# Side-chain swaps in a minibinder for a DUF3575 protein

The target is a bacterial DUF3575 domain-containing protein.

Target sequence: MKAQFYISLLLVFFTSHALLAQSESTSPRKNHIELNLIWPFVPNIYQVKYNRTLFTSSNGMQGELIISANFRPLSFDEQEGDKSMRAIAVGYRHFWWKGFNTELSIYPEFITIQNNVVDGQNYEGFVLIPEFYAGYKGYFGKSRLFYNIQLGIGQVAYRSNLWPKTEEDQLFFNGNLTVGVSF

Starting binder sequence: GLSEKEKEEIYEEYKPFFEILEEIKKLLSEEDREILEKIIEMIYRFVKEFKEEIKELTKEGLKKKGDIHSGGALHARIAIKFFKYLASLN

Predicted structure:
């Protein structure tokens, strides 16, 4: 079953719940869906997030639970070979004031490598990648549409297999830009 | 702007991304839908420009010791550039 199918099912499930939540006219909007605008094009990773506002404090701080579905179709990675990946991740995003936020997320990735660039062999493995972001979320005018631009870091914290790579795992820097809708 | 053929090629290459955007669009009011449609048009233009820029960066990176996809700095420059496109929306 393809990861595109799972991402579509997740969207349908959350969309259906969003429609039901919209019937509660007096509640603040606490559900958010985000689509990553950058990673599909570099490096061919599709990411959708569902975020749920957990609290809003009297001073305006907010916390959000994040569930992310990530998928990389089989595509060439210069350090590893032909690589595919799928992940369901969990994270937390904290808004300190206005749209400024920090996010900690943990990505358990299931990876397949074909035709490894170092030894030509195939591998399958599991990795855990914590990632930390700081960013700014804003809404377009009075719309339920929002953007979030983030800069962050990550590092592979665990690998079940140590398949060869042209370079060792190191701290990496990420930039993200998402668009989303609150409901 | 982009021809219909160029848009179709981009759409088919990144089909799951655009299908998700269409589902999100169905959830929106007419006013919000118009905003998202402008964003989608700018995504097509950005993807065309972004792919050409990546081709040039890839050529330059291949001449350096295989460091053509150091992801972080490239991602940050791309995100900032794309954000500038989004910030130009009215």

All structures and outcomes here are computed predictions, not experimental measurements.

1. The first parent sequence, or best design so far, is the starting binder. It cannot be placed reliably on the target, so the contacts of its Pro16, in helix 2, are unknown. Is P16K likely to harm binding? Result: Yes, it is predicted to be harmful. The lysine variant has no reliable placement either, so contacts cannot explain the loss.

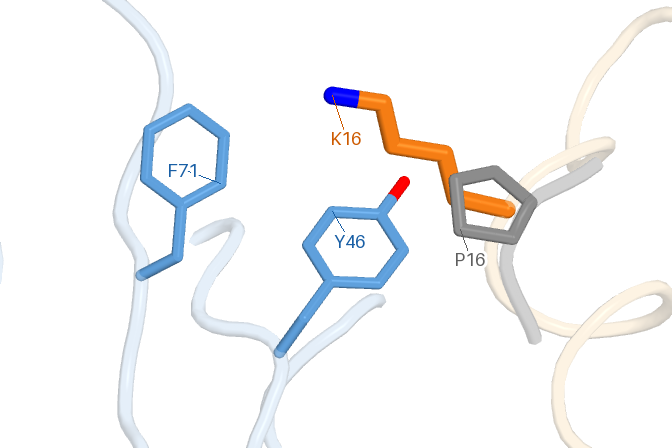
P16K near target Tyr46 and Phe71, with the old side chain gray, the new one orange and target residues blue. Here and below, any dashes link polar atoms that lie close in one sampled model; only those that persist from model to model count as bonds in the text.

2. Binder Leu27, also in helix 2, has no known partners. Does L27F undermine the parent sequence? Result: No, predicted binding keeps pace. Placement remains uncertain with the larger aromatic side chain, and leucine stays.

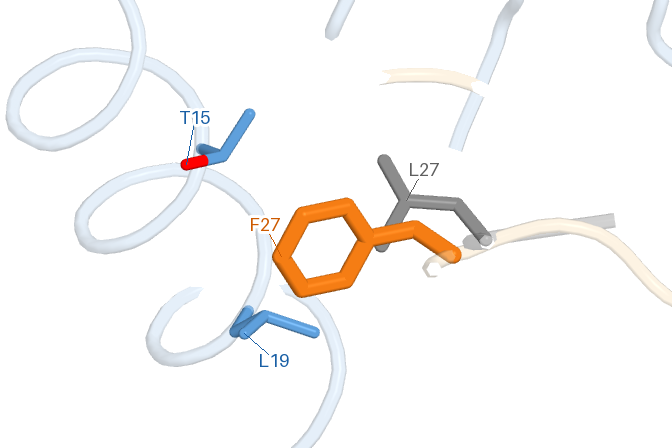
L27F near target Thr15 and Leu19.

3. Binder Ala79 lies in helix 4, its contacts likewise unknown. If the binder carried A79G, would binding get stronger? Result: Yes, it is predicted to, and A79G joins the parent sequence. The binder now has a defined placement, though Gly79 makes no lasting target contact. Removing the methyl group may let the helix settle differently.

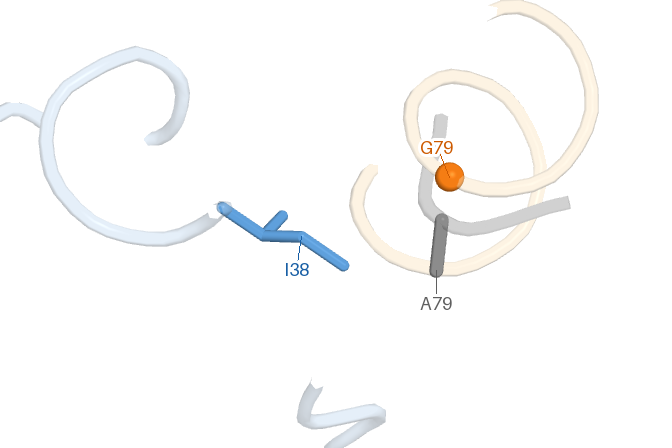
A79G near target Ile38.

4. In the binder's loop, Lys65 grazes target Gln79, while Asp67 has no stable partner, nor does Ala87 in helix 4. What happens to affinity with K65Y/D67Y/A87F? Result: Predicted affinity holds steady, and the parent sequence stays. Tyr67 rests on target Phe172 and Phe87 on target Tyr147, but the binder shifts, losing packing on target Val181 and a hydrogen bond to target Arg144. Gains and losses may cancel.

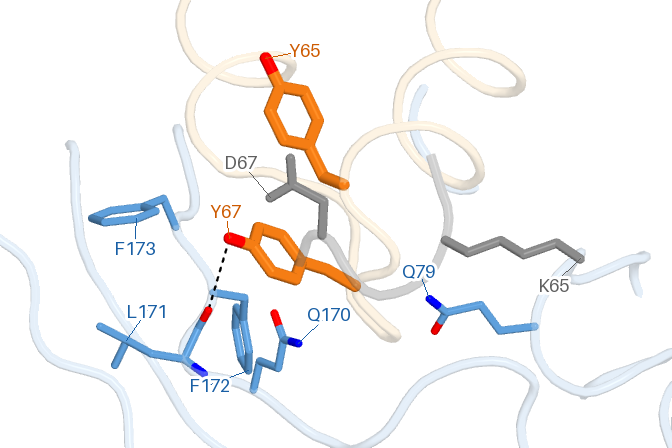
D67Y and K65Y with target Gln79, Leu171, Phe172 and Phe173.

5. In binder helix 3, Asp32 hydrogen-bonds to target Ser143 and the Arg144 backbone, and Leu36 lies against target Leu145. Binder Lys65 brushes target Gln79. Is D32S/L36F/K65L predicted to strengthen or weaken binding? Result: It is predicted to weaken it greatly, leaving no dependable placement. Serine may be too short to keep aspartate's bonds, though any of the swaps could be responsible.

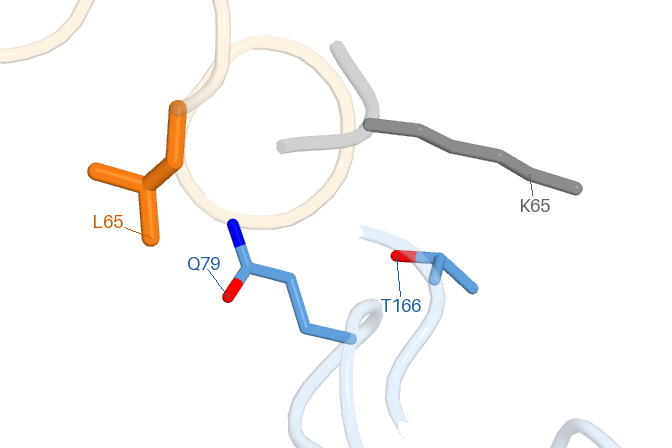
K65L near target Gln79 and Thr166.

6. Binder Leu27 touches target Val181 and bonds through its backbone to target Arg144. Lys63, in helix 3, has packing and a backbone hydrogen bond with target Glu78, while loop residue His69 has no steady partner. Is L27I/K63L/H69L likely to be harmful? Result: Yes, severe harm is predicted. The variant cannot be placed with confidence, which leaves the cause open.

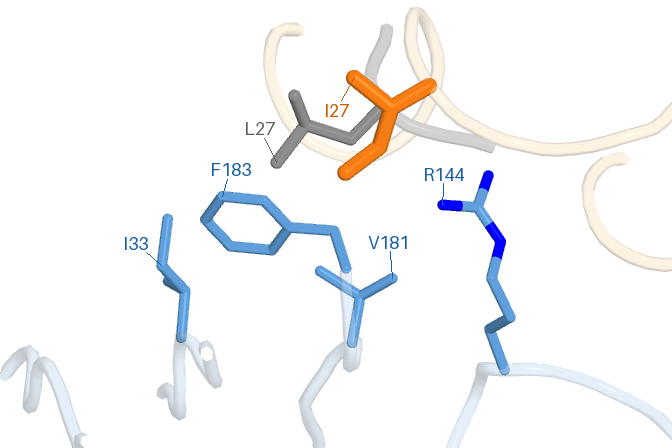
L27I among target Ile33, Arg144, Val181 and Phe183.

7. Binder Leu21, in helix 2, contacts target Leu35, Lys63 meets target Glu78, and Leu86, in helix 4, has no regular partner. Does L21P/K63R/L86M undermine the parent sequence? Result: Yes, predicted binding falls sharply, and placement becomes uncertain. Proline inside a helix is a plausible cause because it breaks backbone hydrogen bonding, but it is not tested alone.

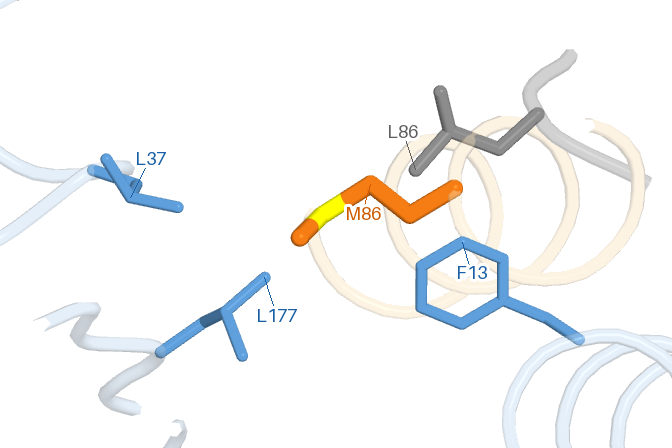
L86M near target Phe13, Leu37 and Leu177.

8. Binder Ile39, in helix 3, sits against target Phe140, while loop residues Gly66 and His69 lack stable contacts. Would I39V/G66Q/H69Y make binding stronger? Result: No, it is expected to become far weaker. No reliable complex emerges. Reduced packing by valine or a bulkier, stiffer loop could contribute.

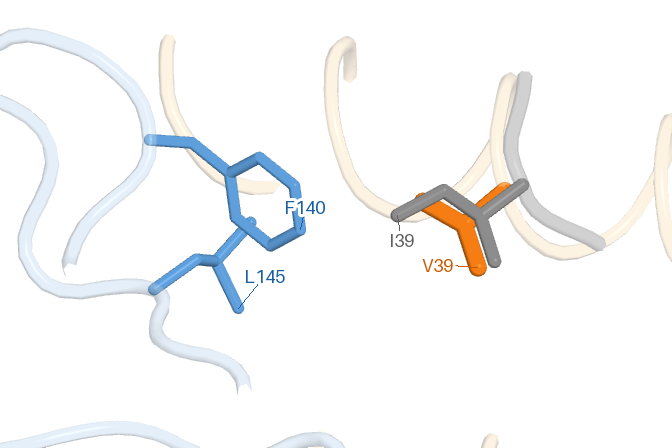
I39V beside target Phe140 and Leu145.

9. Binder Lys65 only skims target Gln79. What happens to affinity with K65Y alone? Result: Predicted affinity is about the same, and the swap is not kept. The binder shifts and Tyr65 finds no steady partner, suggesting that this side chain matters little in this parent sequence.

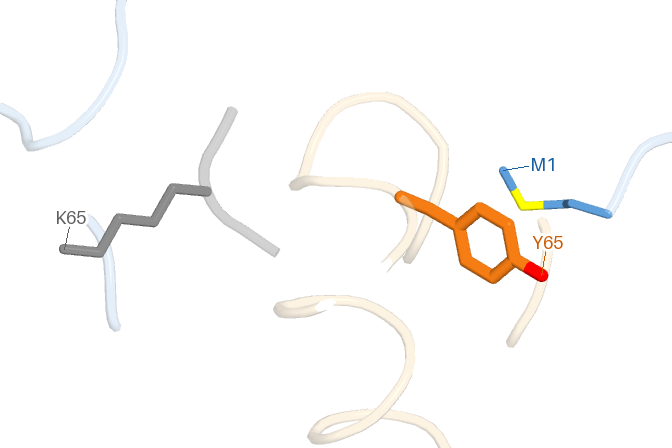
K65Y with target Met1.

10. Binder Asp32 bonds to target Ser143 and Arg144, Lys63 contacts target Glu78, and Ala87 has no consistent partner. Is D32S/K63R/A87H predicted to strengthen or weaken binding? Result: A large weakening is predicted, with no trustworthy placement. Both variants containing D32S fare badly, which suggests that aspartate's hydrogen bonds matter without proving it.

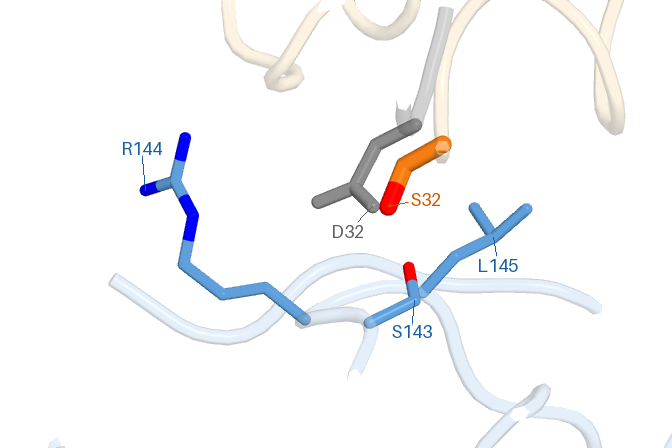
D32S beside target Ser143, Arg144 and Leu145.

11. Binder Gly66 makes no lasting target contact. Is G66Y likely to harm binding? Result: Yes, harm is predicted. Tyr66 gains no partner and the binder moves, taking Ile24 and Leu27 off target Val181 and breaking Asp32's bond to target Arg144. The loop may need glycine's flexibility, which would also fit the variant containing G66Q.

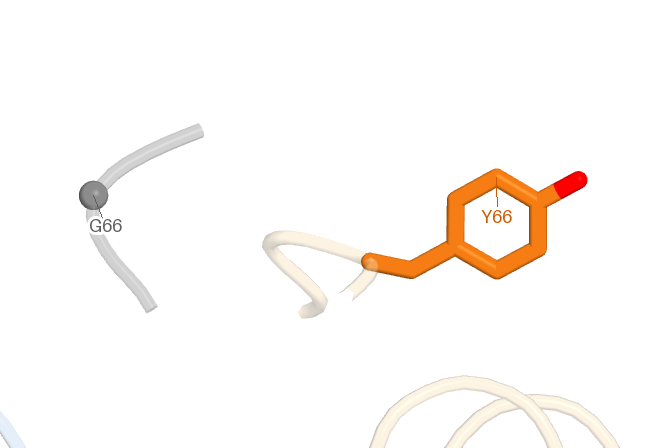
G66Y, with no target residue close enough to draw.

12. Binder Leu27 contacts target Val181 and Arg144, Lys63 contacts target Glu78, and the terminal Asn90 has no stable partner. Does L27I/K63L/N90L undermine the parent sequence? Result: No, predicted binding improves, and all three swaps are kept. In the shifted complex, Ile27 meets target Ala18, Leu63 grazes target Glu78, and Leu90 lies against target Phe140 and Tyr147. Binder Phe50, Leu86 and Leu89 gain target Phe41, Leu177 and Phe140, respectively. Broader hydrophobic packing probably helps. Variant 6 differs at both positions 69 and 90, so N90L cannot take sole credit.

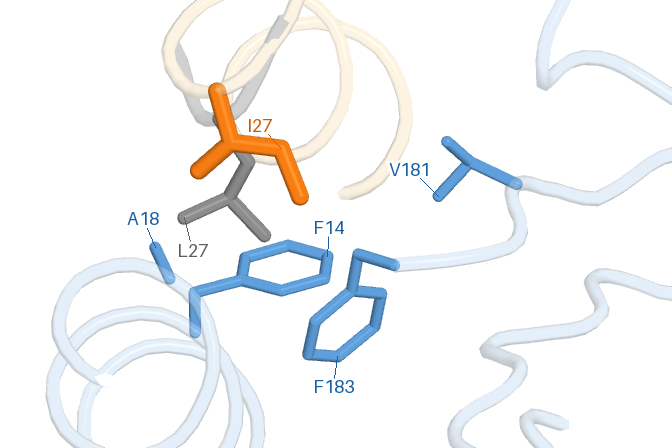
L27I among target Phe14, Ala18, Val181 and Phe183.

13. Binder Glu19, in helix 2, has no steady partner, Leu36 now just reaches target Leu145, and Lys65 brushes target Asp77, Glu78 and Glu167. Would E19W/L36K/K65H make binding stronger? Result: No, modelled binding is far weaker, and placement is unreliable. Lysine at position 36 may bring a charge against a hydrophobic patch, although the other swaps could share the blame.

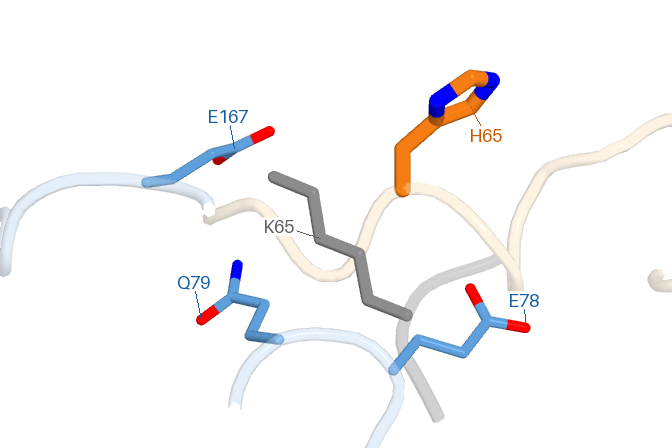
K65H near target Glu78, Gln79 and Glu167.

14. Binder Glu13, in helix 1, lightly touches target Tyr46, Lys65 skims the same acidic target residues, and Arg77, in helix 4, has no stable contact. What happens to affinity with E13K/K65Y/R77E? Result: Predicted affinity falls. Lys13 still grazes target Tyr46, Tyr65 brushes target Gln79 and Glu167, and Glu77 finds no partner. Binder Phe50 loses its packing on target Phe41, but these changes do not clearly explain the decline.

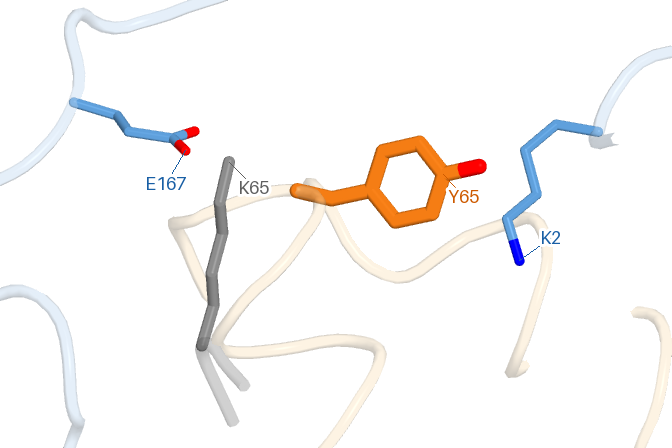
K65Y with target Lys2 and Glu167.

15. Binder Ile27 rests on target Ala18. Is I27T predicted to strengthen or weaken binding? Result: It is predicted to weaken it. Thr27 touches target Thr15 and Ala18 and bonds through its backbone to target Arg144, so contacts alone do not explain the loss. Its hydroxyl may suit this largely nonpolar patch less well than leucine, phenylalanine or isoleucine does.

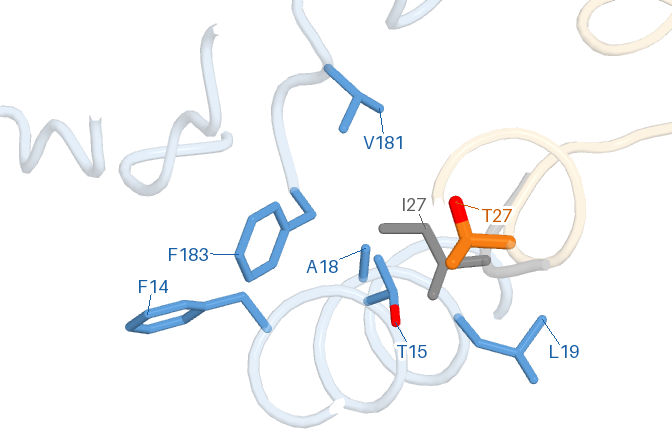
I27T among target Thr15, Ala18, Leu19 and Val181.

16. Binder His69 now lies against target Phe172. Is H69L likely to be harmful? Result: Yes, the predicted harm is large. Leu69 loses that contact, binder Leu89 leaves target Phe140, and Leu90 leaves target Tyr147, although Ile27 gains target Val181 and Ile68 gains target Leu171. Histidine's compact polar ring may help seat the loop, consistent with the earlier variants carrying leucine or tyrosine here.

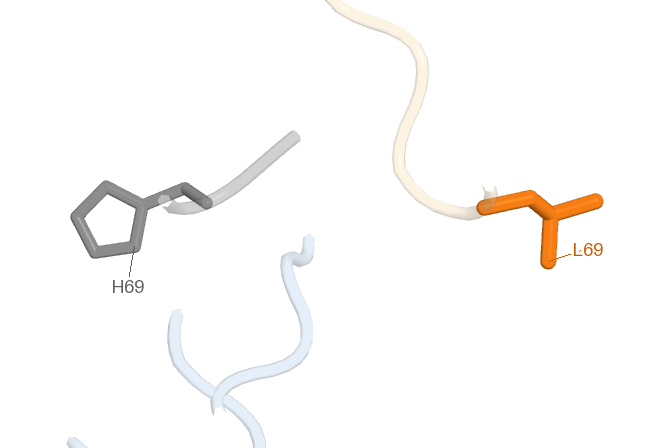
H69L, with no target residue near enough to show.

17. Binder Ile39 presses against target Phe140. Does I39S undermine the parent sequence? Result: Yes, predicted binding drops steeply, and the binder has no dependable placement. Small, polar serine probably cannot cover the aromatic ring. The variant containing I39V also fits a need for hydrophobic bulk.

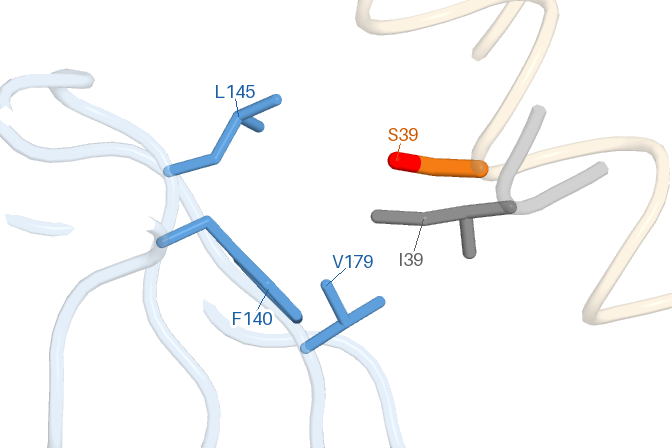
I39S near target Phe140, Leu145 and Val179.

18. Binder Glu13 grazes target Tyr46, Lys65 brushes target Asp77, Glu78 and Glu167, and loop residue Ala73 has no steady partner. If the binder carried E13K/K65Y/A73G, would binding get stronger? Result: Yes, it is predicted to, and all three swaps are kept. Lys13 stays in light contact with target Tyr46. Tyr65 rests on target Glu167 and bonds through its backbone to target Lys83, while Gly73 forms a backbone-to-backbone hydrogen bond with target Phe173. As the binder shifts, its Pro16, Ile24 and Ile43 gain target Phe71, Leu35 and Phe41, respectively. Binder Phe50 loses packing on target Phe41 and Val42, as does His75 on Val42. Glycine may let the loop approach the target strand, but variant 14 does not isolate A73G because it also carries R77E.

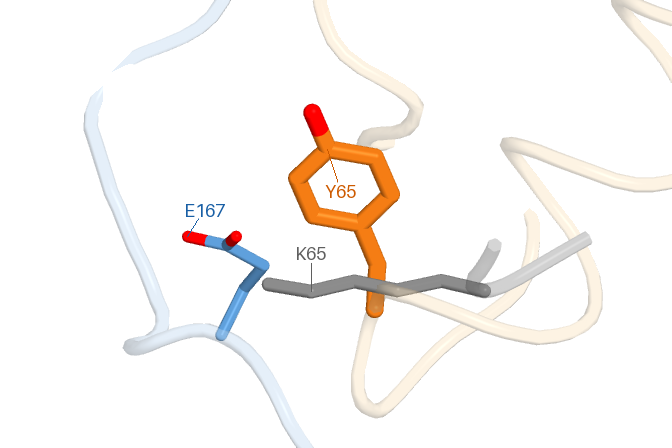
K65Y beside target Glu167.

Variant 18 is the best design overall. It carries E13K/L27I/K63L/K65Y/A73G/A79G/N90L, has a confidently modelled interface, and is predicted to bind far better than the starting binder.

Final binder sequence: GLSEKEKEEIYEKYKPFFEILEEIKKILSEEDREILEKIIEMIYRFVKEFKEEIKELTKEGLLKYGDIHSGGGLHARIGIKFFKYLASLL

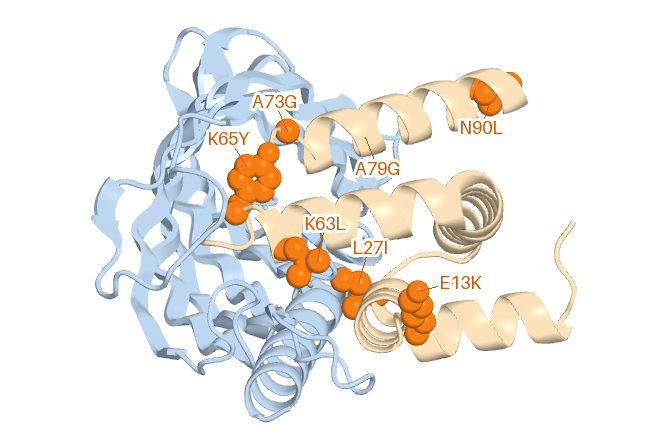
The final complex, with the target pale blue, the binder pale orange and side chains that differ from the start as orange spheres.

Against this target, the predictions favor broad hydrophobic coverage. Binder Tyr14 and Phe17 supply aromatic rings for target Pro40 and Phe41, and Ile43, Val47 and Ile54 also meet that phenylalanine. Aliphatic Ile20, Leu21 and Ile24 cover target Leu35, Ile27 and Leu28 cover target Val181, and Ile35 and Ile39 cover target Phe140.

They also favor specific polar anchors. Binder Asp32 hydrogen-bonds to target Ser143, His69 to target Glu109 and Glu131, and His75 to target Trp39 and Asn174. Binder residues 62 to 66 and Gly73 bond through their backbones, and the best design has glycine at positions 66, 73 and 79.

The single swaps argue against small polar side chains at binder positions 27 and 39, leucine at 69, a bulky ring at 66 and lysine at 16. With less certainty, the combined swaps warn against proline at 21, shortening Asp32 and placing a charge or an aromatic ring at 36.